Mutations in a minibinder against a bacterial GYD domain-containing protein

Target, the GYD domain-containing protein: MTTYIMLVSWTEAGIRNVRDSPKRLDAAKKSLAEMGGSFKEFYLTMGDCDMVAVCDAPDDAVAARFALQLGMGGNVRTKTLKAFPEAAYREIINSLG

Starting binder: GAEEELERFLEGLSERGLERFLRLLEDKIDEDDPAAYFDPEANRIYNRAQEIMRRMGLDLSEDDDNVRRLMRRVRRVLRRKRR

Co-folded model of the target and the binder:
């Protein structure tokens, strides 16, 4: 299980229909769960993007498919970061010698 | 006008596309399981239909009656394609 941080912005269509956003989020949560992942955190944000979600997925291919399917609906654009939780971060730093 | 544009748009959709779109519209007003809201094709159809509906003064996000009006049109087109 791998952690991903998704930086999400509404497209013009997405913001014009923003009242549908909570239902779109609920559907996205259900779909990721069916792929073996989960949403860990979700935030409406102000700034460089509109929403941030912390998600788990079994592997990079599942994460990529989920992100593509989100974008294909035409309501959001995503930037996805593969993330290393603190324990893994410490292991990586320790491995530098 | 925009009403004729909407009819042409719906008539240009496949039977499968209309069925998936109808499920999304049903999920919008029944507040049941929102699974159809993740369907990329249904969402693209919805967004295009909403653009046209807005030009008719019938914004789908503001009034469920506008959604029901559109559902009736979709059902009529679907019935014609099934003949």
């Amino acid at each position: 299980m791998t952690t991903y941080i998704m930086l999400v912005s509404w497209t013009e269509a997405g913001i014009r229909n923003v009242r549908d956003s909570p239902k779109r989020l609920d559907a996205a949560k259900k779909s990721l769960a069916e792929m073996g992942g989960s949403f860990k955190e979700f935030y409406l944000t102000m700034g460089d993007c509109d929403m941030v979600a912390v998600c788990d997925a079994p592997d990079d291919a599942v994460a990529a498919r989920f992100a593509l399917q989100l974008g294909m609906g035409g309501n959001v654009r995503t930037k996805t970061l593969k993330a290393f939780p603190e324990a893994a971060y410490r292991e990586i730093i320790n491995s530098l010698g | 006008g925009a009403e004729e544009e909407l009819e042409r748009f719906l008539e240009g959709l496949s039977e499968r596309g209309l069925e998936r779109f109808l499920r999304l519209l049903e999920d919008k007003i029944d507040e049941d399981d929102p699974a159809a809201y993740f369907d990329p094709e249904a969402n693209r159809i919805y967004n295009r239909a909403q653009e046209i509906m807005r030009r008719m003064g019938l914004d789908l996000s503001e009034d469920d009656d506008n959604v029901r009006r559109l559902m009736r049109r979709v059902r009529r087109v679907l019935r014609r394609k099934r003949r």

Nothing here was measured, and every structure and every effect on binding is a prediction.

1. The mutation F38V loosened the binder's predicted hold on the target. F38, in the loop between the binder's second and third helices, had rested against target residues A27, A28, S31, F66, Q69 and L70. With valine, the binder could not be placed reliably. A short, branched side chain probably could not fill this largely nonpolar pocket. The starting binder remained the working design.

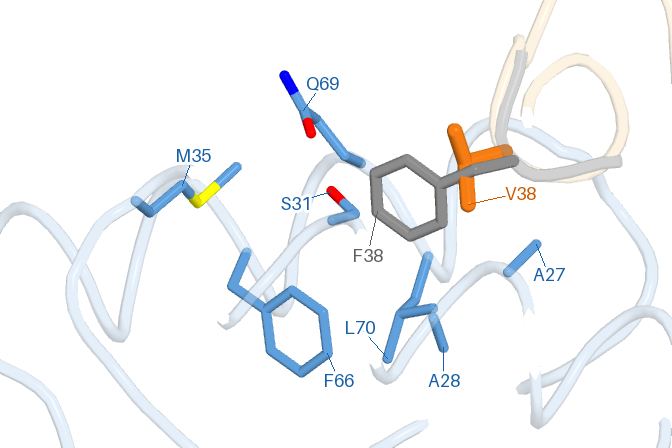
F38V near target A27, A28, S31, M35, F66, Q69 and L70, with the old side chain gray, the new one orange and target residues blue. Dashes in these pictures mark polar contacts in a single prediction; some don't hold up in repeat predictions, and the text doesn't count them.

2. P34M probably made no real difference to predicted affinity. In the same loop, proline had touched target A27, and the longer methionine reached target D26 as well. Meanwhile, a hydrogen bond from the backbone of binder D27 to target K23 disappeared. The two changes may have offset each other, and proline was kept.

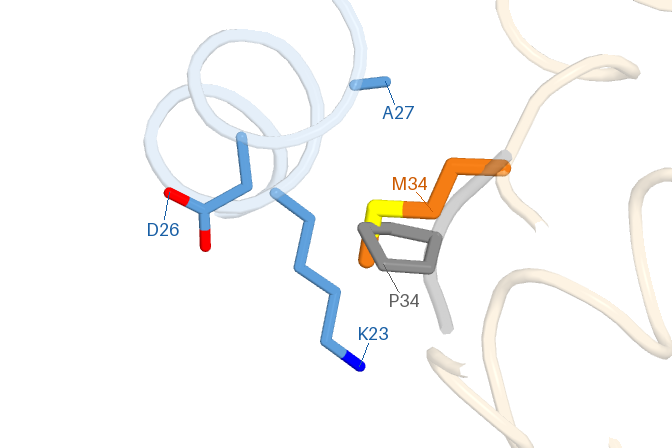
P34M beside target K23, D26 and A27.

3. I29Q+R54W was neutral for predicted binding. Binder position 29, in helix 2, only grazed target K23 with either side chain. In helix 3, R54 had hydrogen-bonded to target N17 and the backbone of target R16, while lying against that arginine's like charge. Tryptophan packed on both residues without those bonds, and binder N47 also lost its bond to N17. Relief of repulsion and new contacts from binder D30 and P34 to target K23 may have compensated. Neither mutation was retained.

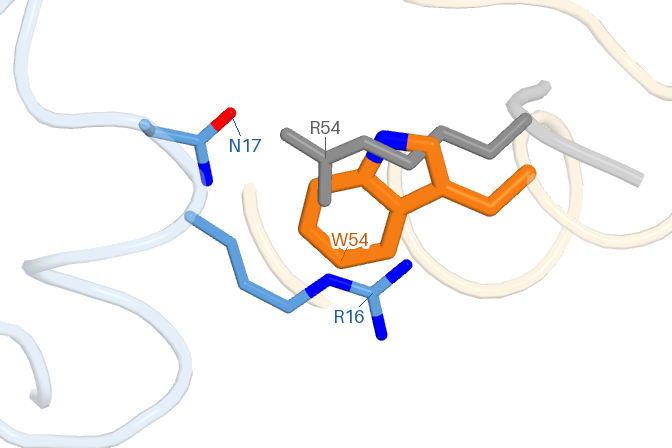
R54W beside target R16 and N17.

4. Modelled binding by the R44Q+R54Y variant resembled that of the working design. In helix 3, glutamine preserved the hydrogen bond from binder position 44 to the backbone of target M72. Tyrosine at 54 found no lasting contact, and binder N47 again lost its bond to target N17. Neither binder arginine appeared essential, but the working design went forward unchanged.

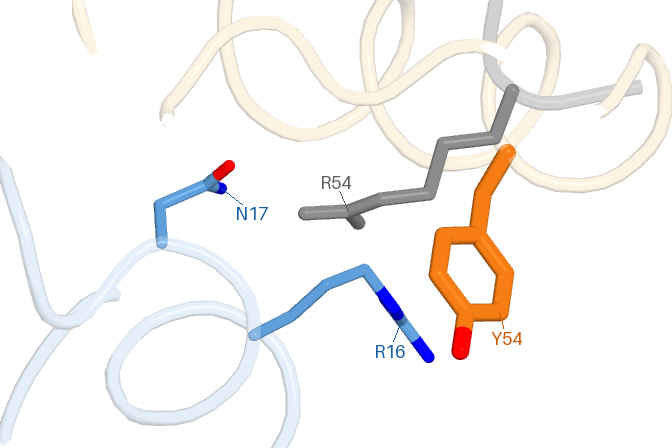
R54Y with target R16 and N17.

5. The predicted consequence of Y37F+Q50N for complex formation was a gain. The loop tyrosine had lain against target K23, R24 and A27, whereas phenylalanine, lacking the hydroxyl, lay against D20, K23 and R24. The shorter amide at 50, in helix 3, still hydrogen-bonded to target N17. Binder P34 and the D30 backbone gained contacts with target K23, and binder A35 met target K30, although binder R54 lost its bond to the target R16 backbone. The loop may have settled more closely, but neither mutation was tested alone. Both entered the working design.

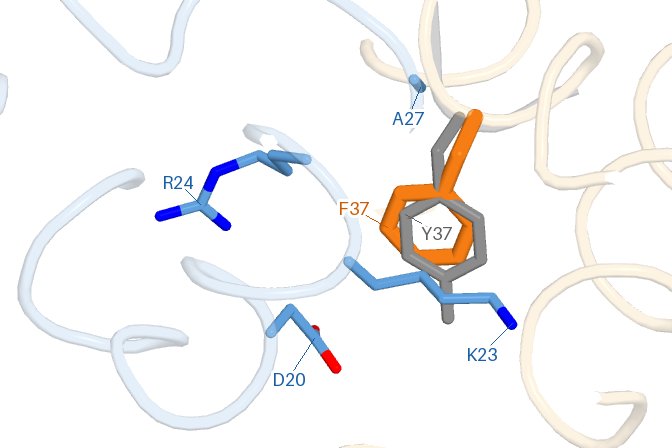
Y37F among target D20, K23, R24 and A27.

6. With E41I, predicted binding went up. Neither glutamate nor isoleucine at this helix 3 position touched the target consistently, and two contacts were lost, binder A35 with target K30 and binder P40 with target Q69. The contacts did not explain the improvement. E41I was carried forward.

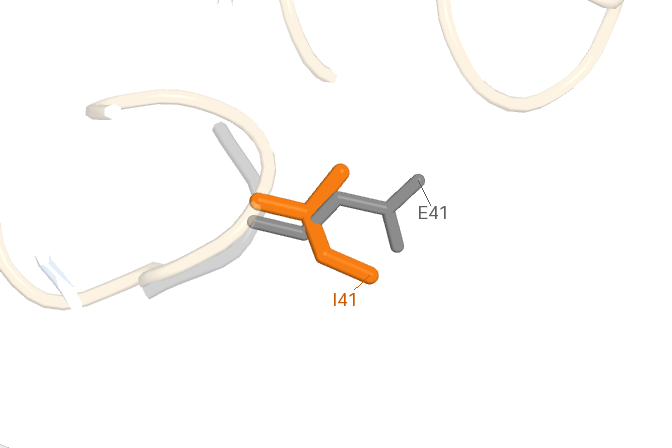
E41I, with no target residue close enough to be drawn.

7. K28Y+N43W made the modelled hold on the target far looser. Tyrosine in helix 2 replaced the salt bridge from binder K28 to target D20 with a hydrogen bond and packing. Tryptophan in helix 3 kept contact with target G73 and reached R24, but gave up the hydrogen bond to target N75. Binder D27 and D30 lost their backbone bonds to target K23, and binder D33 its salt bridge to target K30. Added bulk seemed a poor substitute for these polar links, and the pair was discarded.

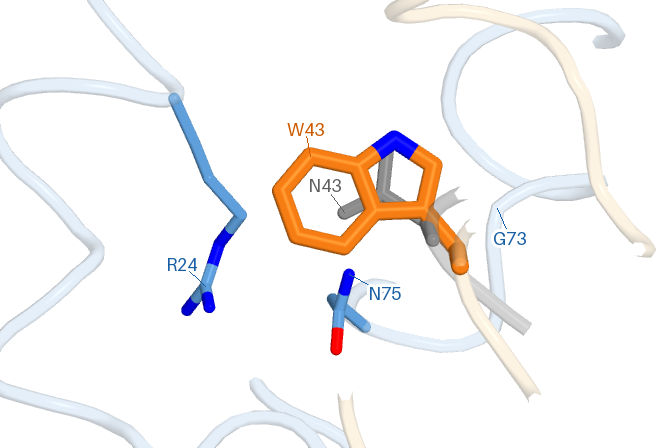
N43W near target R24, G73 and N75.

8. V77A read as a probable loss in predicted affinity. This helix 4 position had no persistent contact with the target before or after. Elsewhere, binder A35 regained target K30, while the backbone of binder K28 lost its bond to target K23. The smaller side chain might have disturbed the binder's own packing, though the contacts did not establish this. Valine stayed.

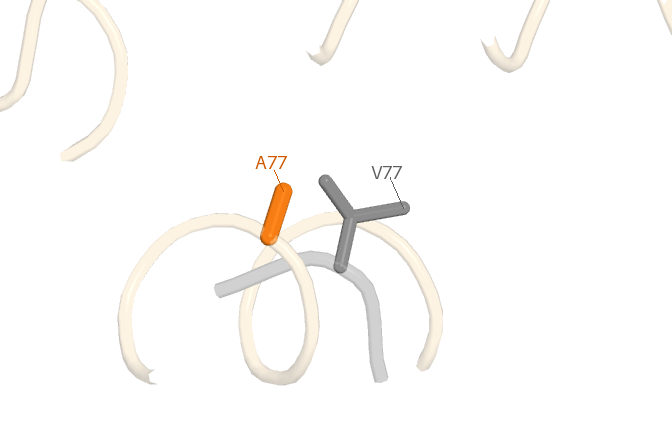
V77A, with no target residue near enough to show.

9. D33Y+F38W was strongly unfavorable for computed binding. Tyrosine at loop position 33 exchanged a salt bridge to target K30 for packing on target A27. Tryptophan kept most of the neighbors of binder F38 but, despite its size, missed target F66. Binder D30 also lost its backbone bond to target K23. Lost charge pairing, a poorer pocket fit or both could have been responsible. Neither mutation was kept.

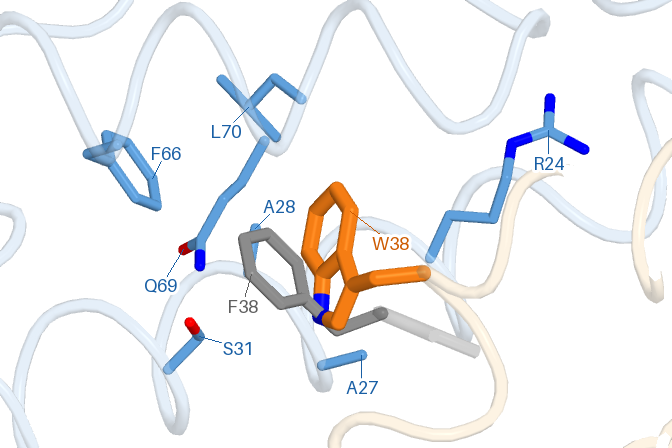
F38W among target R24, A27, A28, S31, F66, Q69 and L70.

10. Predicted binding by the F38M variant trailed far behind that of the working design. Methionine still touched target A27, A28, S31, Q69 and L70 but not F66, and binder R54 no longer packed against target R16. This single mutation suggested that hydrophobicity alone was insufficient, and that the pocket favored the flat, rigid phenyl ring. F38 was retained.

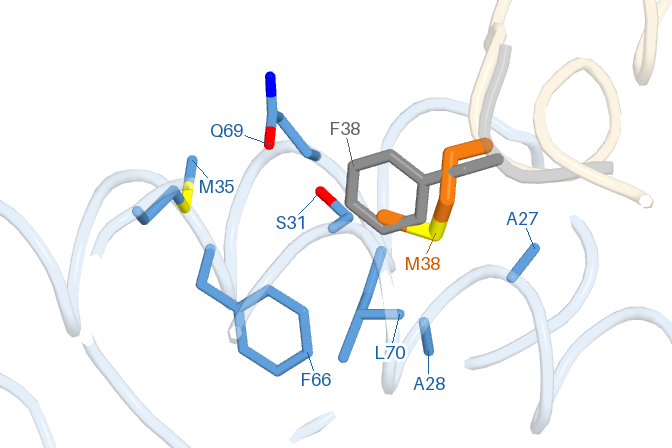
F38M among target A27, A28, S31, M35, F66, Q69 and L70.

11. For F38M+N50R, the computed result was a large loss in complex formation. No dependable arrangement of the complex emerged, so the fate of the pocket contacts and of the bond from binder N50 to target N17 could not be read. Since F38M had been very damaging alone, the arginine's share was unclear. The variant was dropped.

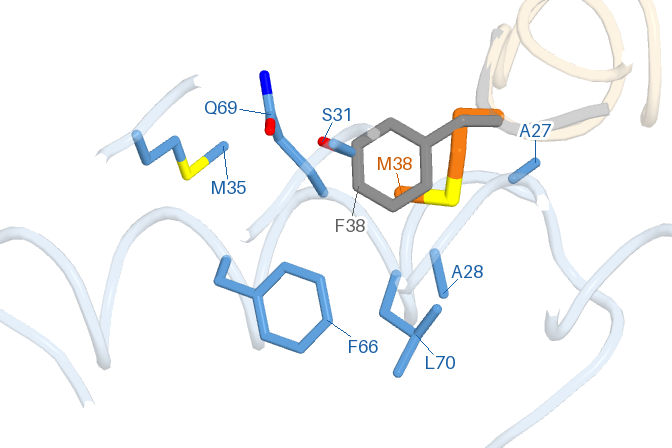
F38M from the double variant, with target A27, A28, S31, M35, F66, Q69 and L70.

12. With D27E+F37G, modelled binding went down sharply. Glycine removed the ring that had covered target D20, K23 and R24, and merely brushed target A27. Binder position 27, in helix 2, lost its backbone bond to target K23, and binder D30 and P34 also parted from that lysine. Removing the ring and making the loop more flexible plausibly undid this cluster, although D27E may have contributed. Both mutations were rejected.

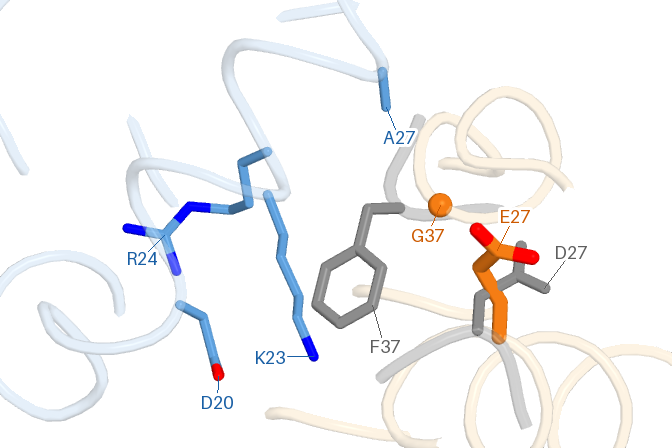
D27E+F37G with target D20, K23, R24 and A27.

13. P34I left the binder's predicted grip much looser. Proline now lay against target K23 and D26, whereas isoleucine touched D26 and A27, and binder P40 regained target Q69. Methionine had made the same contacts as isoleucine without penalty, but in a design whose proline did not yet pack on K23. Either that contact had become important or the loop tolerated a β-branched residue poorly. Proline stayed.

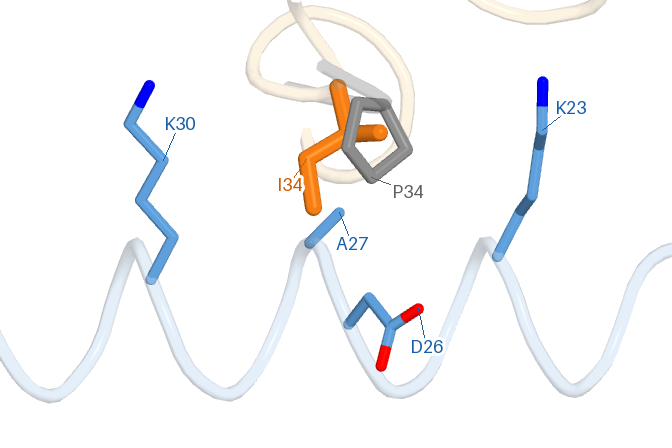
P34I near target K23, D26, A27 and K30.

14. E31M+F38N probably brought a large loss in predicted affinity. Binder E31, in the loop, had only skimmed target K23, while F38 had filled the pocket lined by target F66 and L70. The variant had no trustworthy binding geometry. A small polar amide would suit that pocket poorly, in keeping with the other losses at 38, but the two mutations were not separated. Neither was adopted.

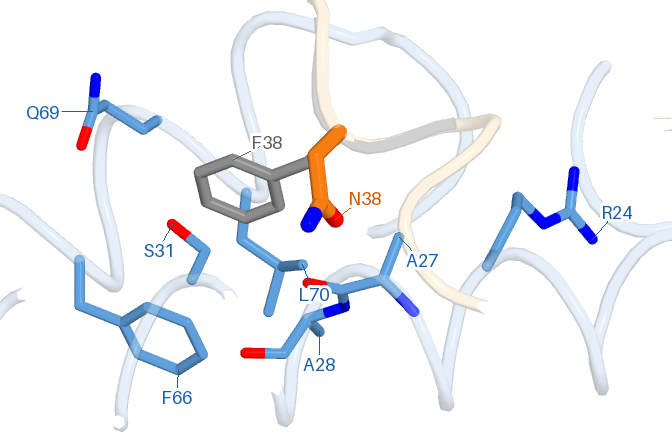
F38N laid onto the earlier design's pose, with target R24, A27, A28, S31, F66, Q69 and L70.

15. D27R was highly unfavorable for predicted binding. Binder positions 27 and 30 lost their backbone bonds to target K23, and binder P34 shifted from K23 to target K30, which binder A35 also touched. Binder K28 now lay close to the like charge of target K23. Because the bond from position 27 had been lost harmlessly with P34M, the charge reversal and wider rearrangement were likelier causes than that bond alone. Aspartate was kept.

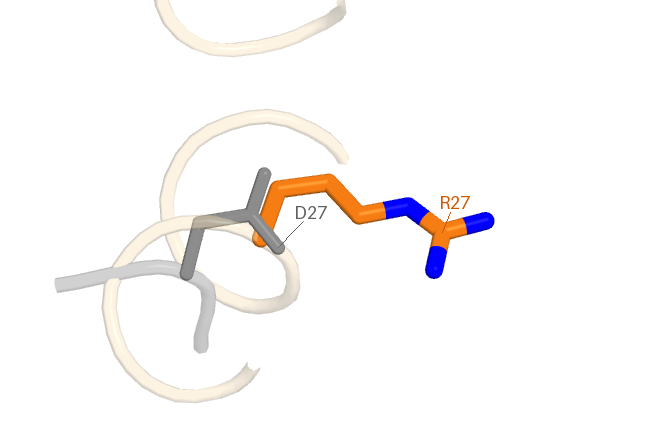
D27R, with no target residue close enough to be drawn.

16. Computed binding by the K28A+S61D variant fell far short of the working design's. Alanine removed the charge that had paired binder K28 with target D20. Aspartate replaced a serine that had touched target N17 from the loop after helix 3. The complex could not be modelled with confidence, and this variant alone could not apportion the loss. It was set aside.

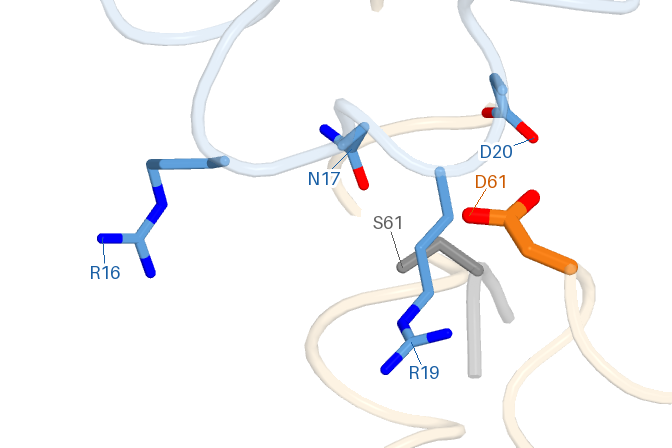
S61D from the double variant, with target R16, N17, R19 and D20.

17. S61D alone produced a large predicted loss in complex formation. Again the binder found no reliable placement, so replacing the serine next to target N17 with aspartate was damaging even with binder K28 intact. Target R16 and R19 might seem to invite an acid, but nearby target D20 and backbone carbonyls could have repelled a short carboxylate. The working design was unchanged.

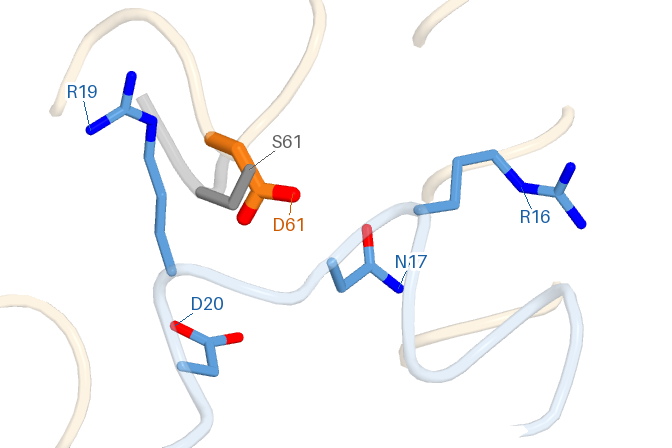
S61D alone, with target R16, N17, R19 and D20.

18. With F37D, predicted binding dropped steeply. The ring had packed against target D20, K23 and R24, and without it no credible complex was obtained. Aspartate offered little surface to the aliphatic stems of the two basic residues and would have brought a negative charge toward D20. This position seemed to need packing more than charge pairing, and F37 was retained.

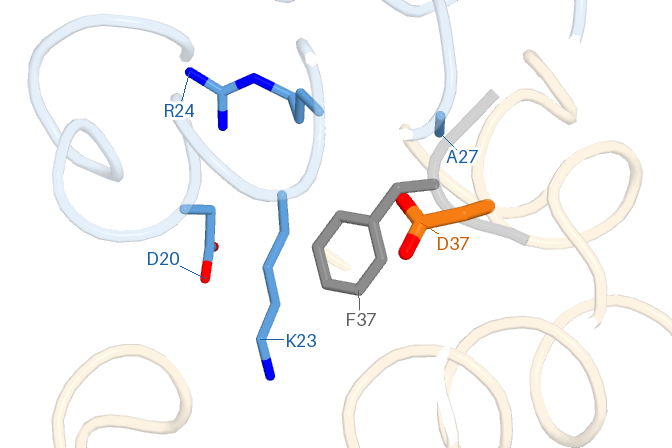
F37D near target D20, K23, R24 and A27.

19. E31G+S61Q tightened the predicted hold on the target. Glycine gave up a marginal contact with target K23. Where serine had only touched target N17, glutamine hydrogen-bonded to the backbone of target R16, V18 and R19 and packed against N17 and R19. Binder D33 added packing on target K30, while binder D30 lost its backbone bond to K23. The reach of a neutral amide offered a plausible explanation, although a contribution from E31G could not be excluded. Both mutations were carried forward.

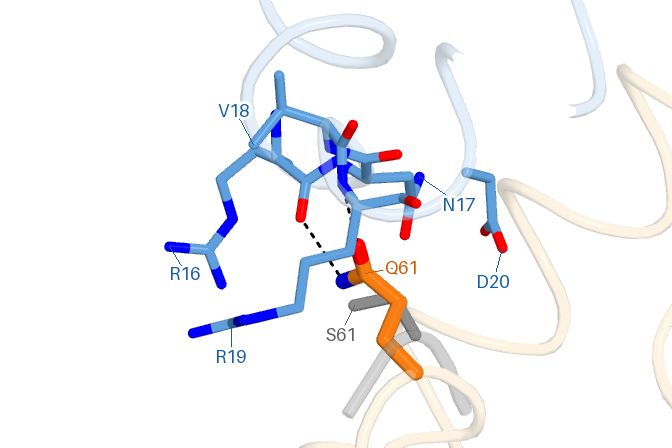
S61Q with target R16, N17, V18, R19 and D20.

The best design overall carried E31G+Y37F+E41I+Q50N+S61Q. It was predicted to bind far better than the starting binder, and its interface was modelled with confidence.

Final binder: GAEEELERFLEGLSERGLERFLRLLEDKIDGDDPAAFFDPIANRIYNRANEIMRRMGLDLQEDDDNVRRLMRRVRRVLRRKRR

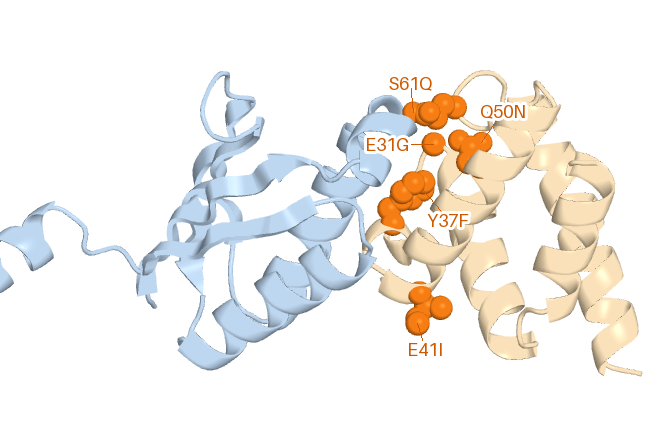
The final complex, with the target pale blue, the binder pale orange and side chains that differ from the start as orange spheres.

The predictions favored a binder that presented two phenylalanines from one loop. F38 occupied the target pocket formed by A27, A28, S31, F66, Q69 and L70, and F37 lay across target D20, K23 and R24. Around them, the preferred design kept proline at 34 against target K23 and D26, aspartate at 27, and two salt bridges, from binder K28 to target D20 and from binder D33 to target K30.

Elsewhere the predictions favored neutral hydrogen-bonding groups. Binder N43, N47 and N50 together engaged target N75 and N17, binder Y46 bonded to target D20, and binder Q61 reached the target backbone at R16, V18 and R19. Binder positions 44 and 54 tolerated the replacements tried, while isoleucine at 41 and valine at 77 were preferred without any stable target contact.

The changes to avoid, by these predictions, were replacing F38 even with another hydrophobic residue, removing the ring at 37, placing aspartate at 61, putting isoleucine at 34, reversing the charge at 27, and introducing bulky aromatics at 28 and 43 together.